Designing a minibinder against hydrogenase 3 maturation protease

The target was the hydrogenase 3 maturation protease from Methanocorpusculaceae. Its binding site combined a strand, a neighbouring helix with exposed hydrophobic side chains, and a second helical patch rich in aromatic residues.

Target sequence: MSIVLLGIGNPLHADDGAGPKLAYMLAGTPGVTAFNCGTAPENFTGLVRKLEHDLLIIADAADMGLAPGSIRVIPPEKIRDTSIGTHTLPLYHLVDFLAEPSRKIVVIGIQPASLDWTENLSEQVESVLNELKVMIAENTLLKIPVL

Starting sequence of the 75-residue binder: HKTEEEKEELEEEMEEILEELGEKYSDNLVEGIEQILRQKLDSFKSPEELREYAEENFEEMYEDYKEYLEEKLNQ

This is the structural model for those sequences.
Amino acid sequence: MSIVLLGIGNPLHADDGAGPKLAYMLAGTPGVTAFNCGTAPENFTGLVRKLEHDLLIIADAADMGLAPGSIRVIPPEKIRDTSIGTHTLPLYHLVDFLAEPSRKIVVIGIQPASLDWTENLSEQVESVLNELKVMIAENTLLKIPVL
Amino acid sequence: HKTEEEKEELEEEMEEILEELGEKYSDNLVEGIEQILRQKLDSFKSPEELREYAEENFEEMYEDYKEYLEEKLNQ
Repeated sequence: MSIVLLGIGNPLHADDGAGPKLAYMLAGTPGVTAFNCGTAPENFTGLVRKLEHDLLIIADAADMGLAPGSIRVIPPEKIRDTSIGTHTLPLYHLVDFLAEPSRKIVVIGIQPASLDWTENLSEQVESVLNELKVMIAENTLLKIPVL
Repeated sequence: HKTEEEKEELEEEMEEILEELGEKYSDNLVEGIEQILRQKLDSFKSPEELREYAEENFEEMYEDYKEYLEEKLNQ
């Protein structure tokens, strides 16, 4: 299993930095190539297409109406909801552009506790990112509930 | 069996390549490219091989997504 991860978000706004932080935490993980996309994941589509991988993970903070620090796989029918989008472009367009028969795409939403102007993650989000790193490294993503 | 000198030459060439790419790509994208190059660094037999790899894979990454999106929104 080879995995590419796109971590999306703004590290200057607390838990909106969850995706970029996750990408950083995955550095050096065997079988995983993770990118800090910041708020412009569209700049990484060329890299994604040049890398061989079986699974593309897109990780972003998302208001899912859940307890802070909750994580969910966001199913395709809910990706079209524009309230769960990228910071620049709607996420469903990015997913559609990158879709291929040989590549599975999983979108993981991370419920923020705080979006304050700080580089610090909330304790809830930091804790769940530690769990998510392990799940990605061990290929146990089926443990993540679907939204 | 790379010597320390051979490893240093590869590191220097990688740094030059990344500086050149930084003139046209965002910092976040260059950091992603550096991650890929560092994972493969020991596999290159020479600075020339490293540069060839980088030129083949990263010098002309076009933004096809913006074109795709314009086509979808104009339908």

All structures and effects on binding were computed with a model, and none was measured. Initially, binder helix 2 lay against target Phe35, Phe44, Leu47 and Leu51, helix 3 also touched Leu47, and helix 4 reached across to target Leu89, His93 and Phe97. Each design was made from, and compared with, the best one so far, called the parent.

The first design combined I36E and L69F and underperformed the parent by a wide margin in silico. Binder Ile36 had rested against target Phe35, Leu47 and Leu51, and binder Leu69 against Leu89 and His93. The variant had no reliable pose from which to read new contacts. A carboxylate among hydrophobic residues was a likely liability, although the larger ring may also have contributed.

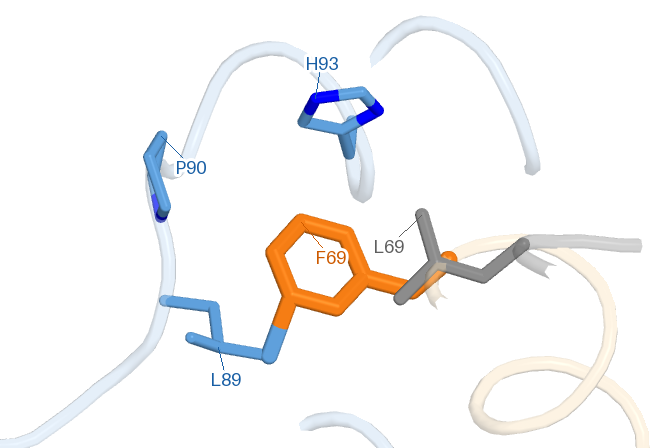
L69F near target Leu89, Pro90 and His93, with the old side chain gray, the new one orange and target residues blue. The close-ups each come from a single predicted structure, whose polar contacts are dashed; the text counts only contacts that most of the models share.

D64T, in helix 4, was predicted to diminish binding greatly. Binder Asp64 had touched target Phe97, and threonine removed its charge and added a branch near the backbone. The complex could not be modelled with confidence, and the original contact did not explain so large a loss.

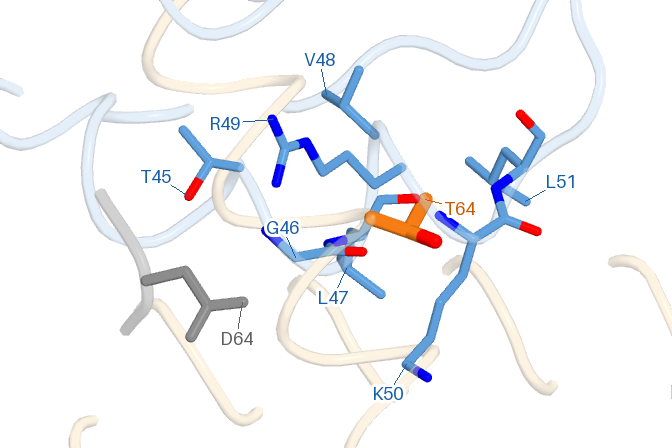
D64T overlaid on the parent's pose, near target Thr45, Gly46 and Arg49.

Pairing I33A with N57H gave a design that strongly underperformed in silico. Binder Ile33 had leaned on target Leu47, whereas binder Asn57 only grazed Lys50. No dependable pose emerged. Trimming isoleucine to alanine plausibly removed hydrophobic support, but the edits were not tested separately.

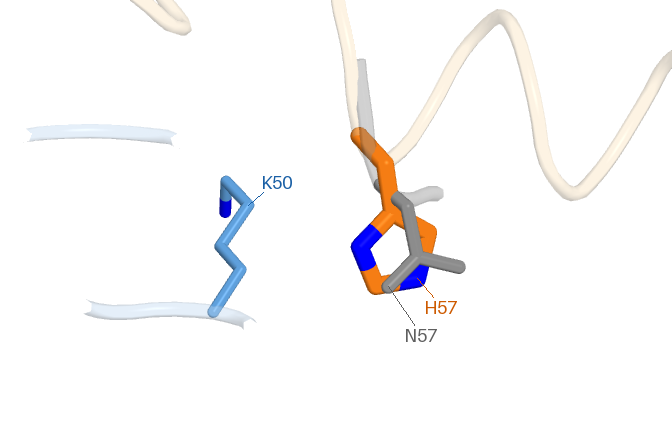
N57H superimposed on the parent's pose, beside target Lys50.

With N28I and D64L, predicted binding fell sharply. Binder Asn28 had met target Phe44, and binder Asp64 had met Phe97. Hydrophobic replacements might seem suited to these aromatic partners, yet the binder's placement became uncertain, and the earlier contacts offered no clear reason.

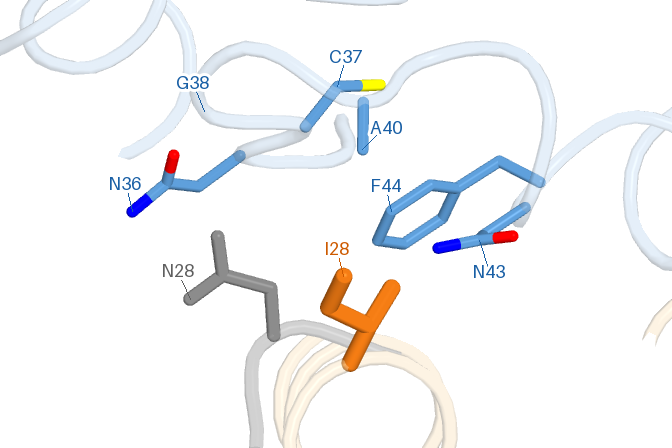
N28I near target Asn36, Asn43 and Phe44.

The helix 2 edits L29F and G32V were together predicted to weaken binding severely. Binder Leu29 had sat against target Phe44 and Leu47, while binder Gly32 just brushed Phe35 and Leu47. Both edits added bulk where the chains came close, so crowding was a reasonable inference, though there was no trustworthy pose to confirm it.

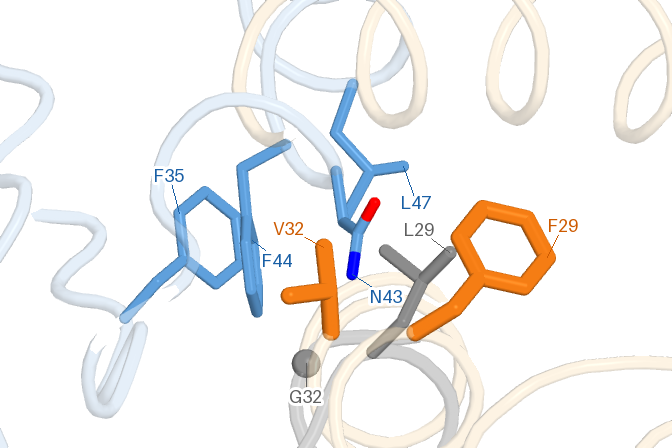
G32V and L29F on the parent's pose, with target Phe35, Phe44 and Leu47.

F58W, in helix 3, markedly underperformed the parent in silico. Binder Phe58 had been part of the hydrophobic cluster around target Leu47. Tryptophan kept the aromatic character but yielded no convincing complex, suggesting that the size and shape of the side chain mattered.

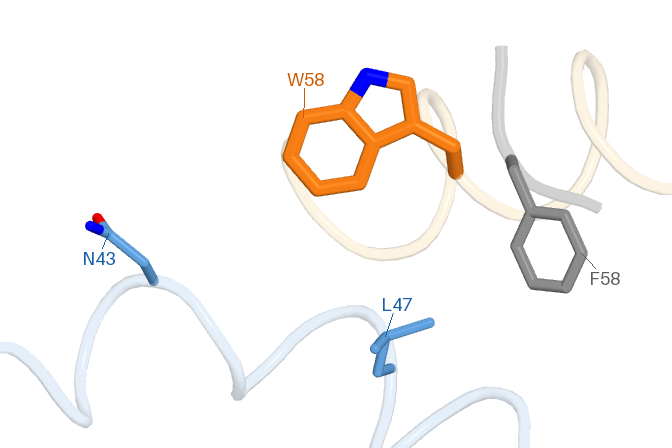
F58W overlaid on the parent's pose, near target Asn43 and Leu47.

A design carrying Q35L and Y68N was predicted to bind far more weakly. Binder Gln35 had hydrogen-bonded to the backbone of target Ala34, which a leucine side chain cannot do. Binder Tyr68 had hydrogen-bonded to target Asp96 and lain against Phe97, and asparagine lacked its reach and ring. Either loss could have accounted for the unresolved pose.

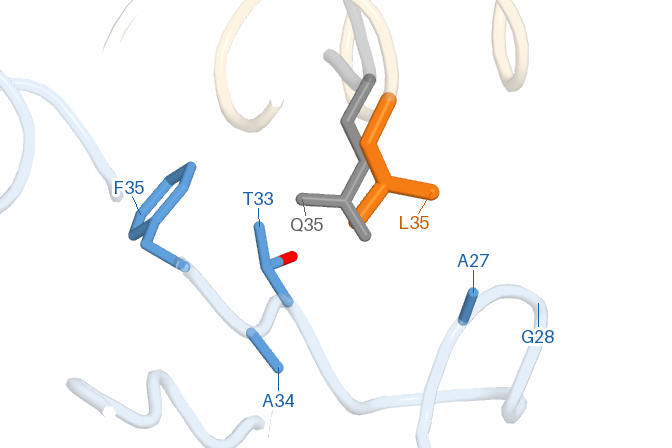
Q35L on the parent's pose, alongside target Thr33, Ala34 and Phe35.

F58M with Y65N underperformed heavily in silico. Binder Phe58 had covered target Leu47, and binder Tyr65 had spanned Glu42, Thr45, Leu89, Leu94 and Phe97. Exchanging these rings for a flexible chain and a short amide probably reduced packing, but the new contacts could not be established.

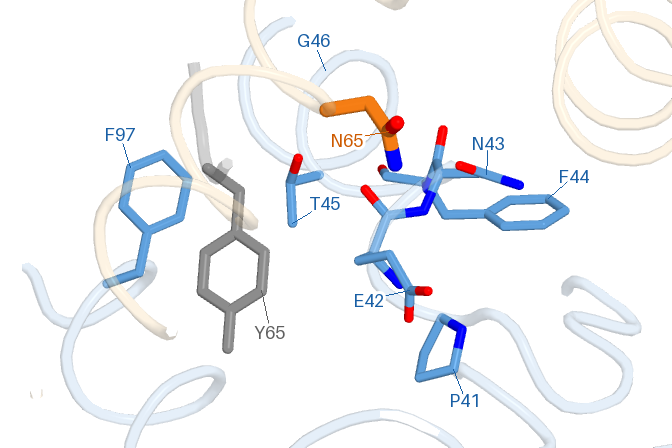
Y65N superimposed on the parent's pose, near target Glu42, Asn43, Thr45 and Phe97.

Together, D64W and Y68I were expected to diminish binding substantially. Both original binder residues had touched target Phe97. The edits in effect moved an aromatic ring one turn along helix 4 and removed the hydroxyl that bonded to target Asp96. No reliable pose resulted, so the new ring apparently did not substitute for the old one.

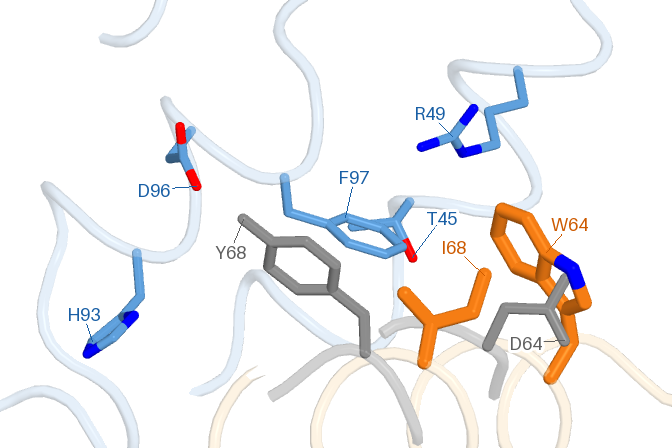
Y68I and D64W with target Arg49, His93, Asp96 and Phe97.

L29S alone caused a large drop in predicted binding. Binder Leu29 had supplied a nonpolar surface to target Phe44 and Leu47, which a small, polar serine would cover poorly. The variant could not be placed confidently, consistent with leucine helping to anchor helix 2.

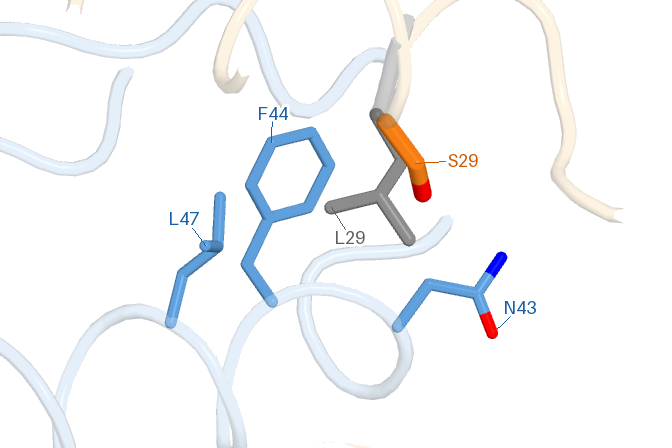
L29S on the parent's pose, beside target Asn43, Phe44 and Leu47.

The combination of F58P and D64L fell far short of the parent in silico. These binder positions had contacted target Leu47 and Phe97, respectively, and no settled arrangement replaced those contacts. Proline lacks a backbone amide hydrogen and may have distorted helix 3, although its effect was not separable from that of the leucine.

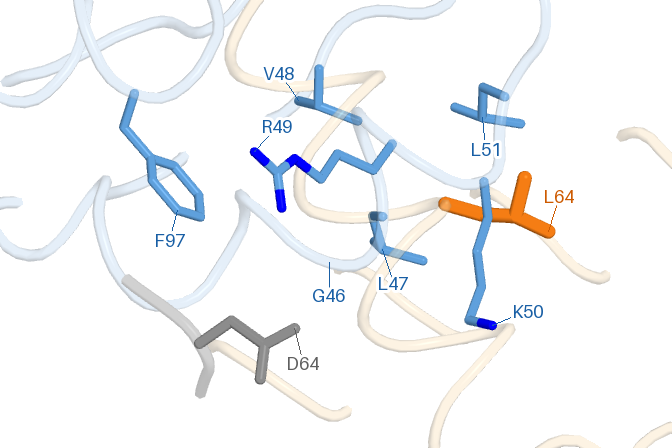
D64L overlaid on the parent's pose, near target Gly46, Arg49 and Phe97.

I36K and E63A were jointly predicted to reduce binding sharply. Binder Glu63 had made no consistent target contact, whereas binder Ile36 had nestled among target Phe35, Leu47 and Leu51. A charge in that hydrophobic patch was the likelier cause, but the pose was uncertain and an indirect effect of the alanine remained possible.

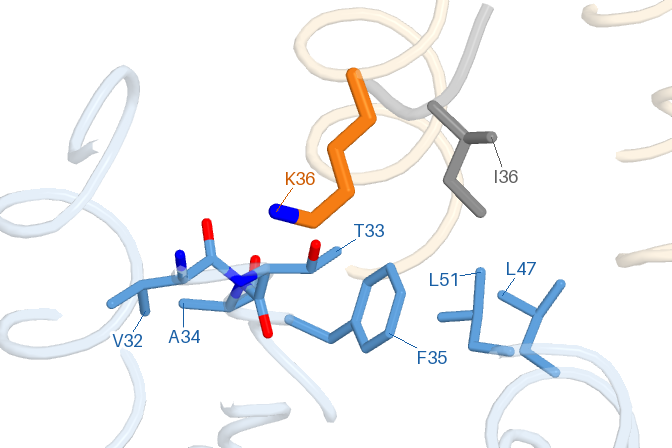
I36K on the parent's pose, among target Phe35, Leu47 and Leu51.

The design with L29W and Y65I greatly underperformed in silico. Tryptophan may have been too bulky for the place of binder Leu29 against target Phe44 and Leu47, while isoleucine may have been too short to reach the partners of binder Tyr65. Without a credible pose, neither explanation could be singled out.

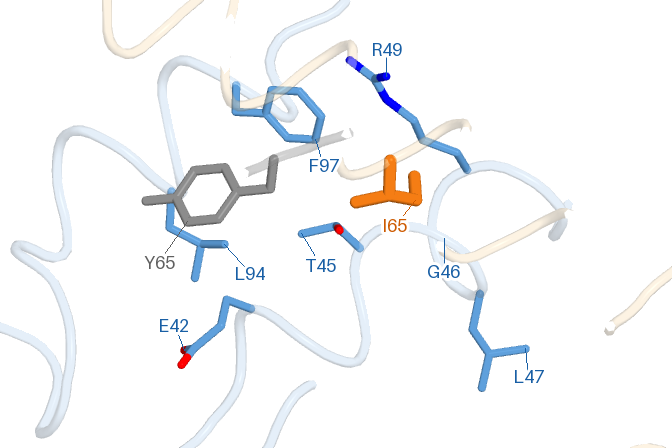
Y65I superimposed on the parent's pose, near target Glu42, Thr45, Leu94 and Phe97.

For F58L, modelled binding was much weaker than for the parent. Leucine preserved the hydrophobicity of the binder residue facing target Leu47, but the complex became ill-defined. Since both a smaller and a larger side chain had fared poorly alone, this position appeared to depend on the particular fit of phenylalanine.

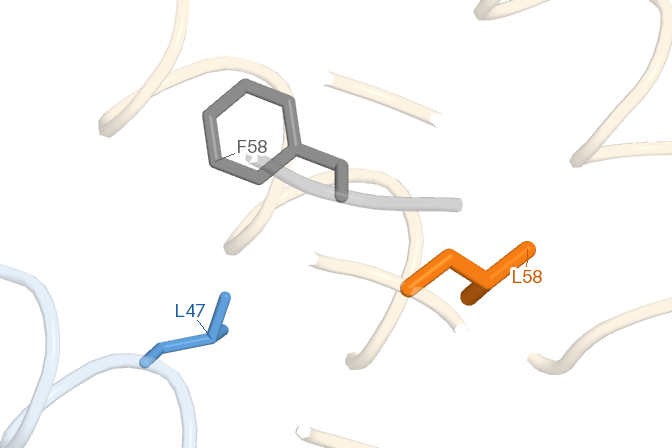
F58L beside target Leu47.

L29P with Q35H was predicted to diminish binding severely. Proline removed the binder leucine that had met target Phe44 and Leu47, and risked kinking helix 2. Histidine may not have reproduced the glutamine's hydrogen bond to target Ala34. No firm pose was obtained, and the starting design remained the parent.

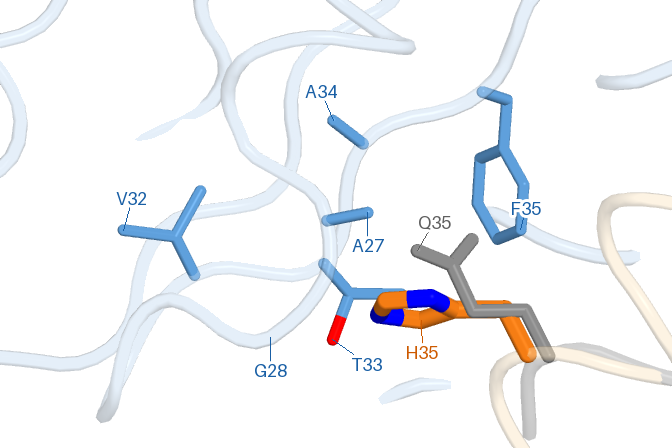
Q35H on the parent's pose, alongside target Thr33, Ala34 and Phe35.

Y65K, in helix 4, outperformed the parent by a wide margin in silico. Binder Tyr65 had stretched from target Glu42 and Thr45 to Leu89, Leu94 and Phe97. Of these, lysine retained only Glu42, and it added a hydrogen bond to target Asn43. Elsewhere, binder Asp64 settled against target Thr45 and Gly46, binder Glu67 reached Phe97, and binder Tyr68 lost its hydrogen bond to Asp96. A long, flexible side chain ending in an amine plausibly suited this polar edge and let helix 4 seat differently. Asparagine and isoleucine lacked that reach and charge, although each had been tried only alongside another edit. Y65K was carried forward in the new parent.

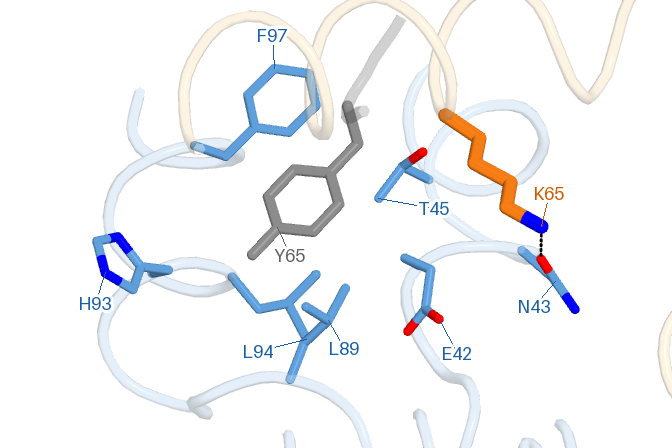
Y65K with target Glu42, Asn43, Thr45, Leu89 and Phe97.

D64T and Y68F, added to this parent, were predicted to boost binding. Binder Thr64 gave up the aspartate's hydrogen bond to target Thr45 and salt bridge to Arg49, but lay against both residues as well as Gly46 and Phe97. Binder Phe68 kept the tyrosine's contacts with target Glu42, Leu89, His93, Leu94 and Phe97, and binder Gln75 gained contact with His93. With the bond to target Asp96 already gone, the tyrosine hydroxyl was probably dispensable in this largely nonpolar patch. D64T had been strongly unfavourable alone, so its effect seemed to depend on Lys65, Phe68 or both. Neither new edit could be credited separately, and both were kept.

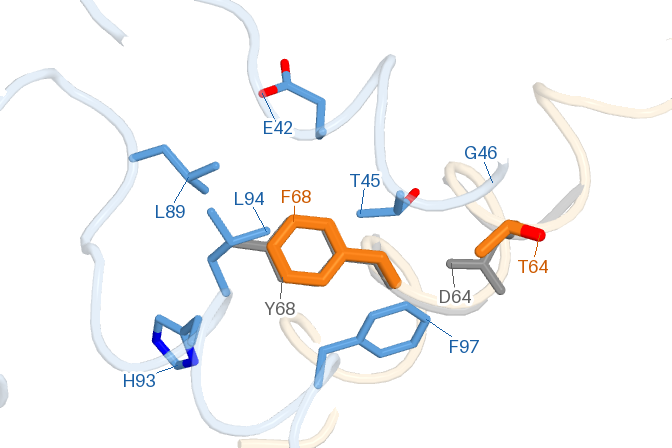
Y68F and D64T near target Thr45, Gly46, Leu89, His93 and Phe97.

The best design overall carried D64T, Y65K and Y68F. It far outperformed the starting design in silico, and its interface was predicted with confidence.

Its sequence was: HKTEEEKEELEEEMEEILEELGEKYSDNLVEGIEQILRQKLDSFKSPEELREYAEENFEEMYETKKEFLEEKLNQ

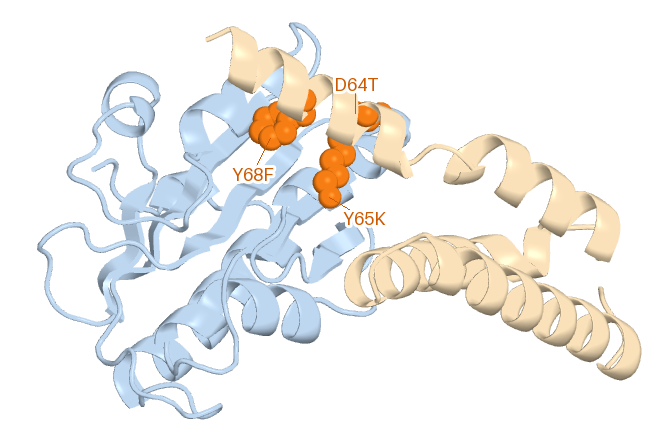
The whole final complex, with the target pale blue, the binder pale orange and side chains that differ from the start as orange spheres.

Taken together, the predictions favoured a closely fitted hydrophobic cluster around target Leu47, formed by binder Leu29, Ile33, Ile36, Phe58 and Met61 and extending to target Phe35, Phe44 and Leu51. Single edits supported leucine at position 29 and phenylalanine at 58. The evidence for Ile33 and Ile36 came from paired edits, as did that for Gln35 and its hydrogen bond to the target strand, while Met61 was never varied.

On binder helix 4, the predictions favoured lysine at position 65, reaching target Glu42 and Asn43, and an aromatic ring at 68 against target Leu89, His93, Leu94 and Phe97. Threonine at 64 was favoured only in the company of Lys65 and Phe68. The models disfavoured designs that put a charge at binder position 36, shrank or enlarged the side chains around target Leu47, placed proline in the interface helices, or set a large hydrophobic residue at 64, although much of this rested on paired edits. The binder predicted to suit this target thus preserved its hydrophobic centre and met the polar edge of the site with a long, positively charged hydrogen-bond donor.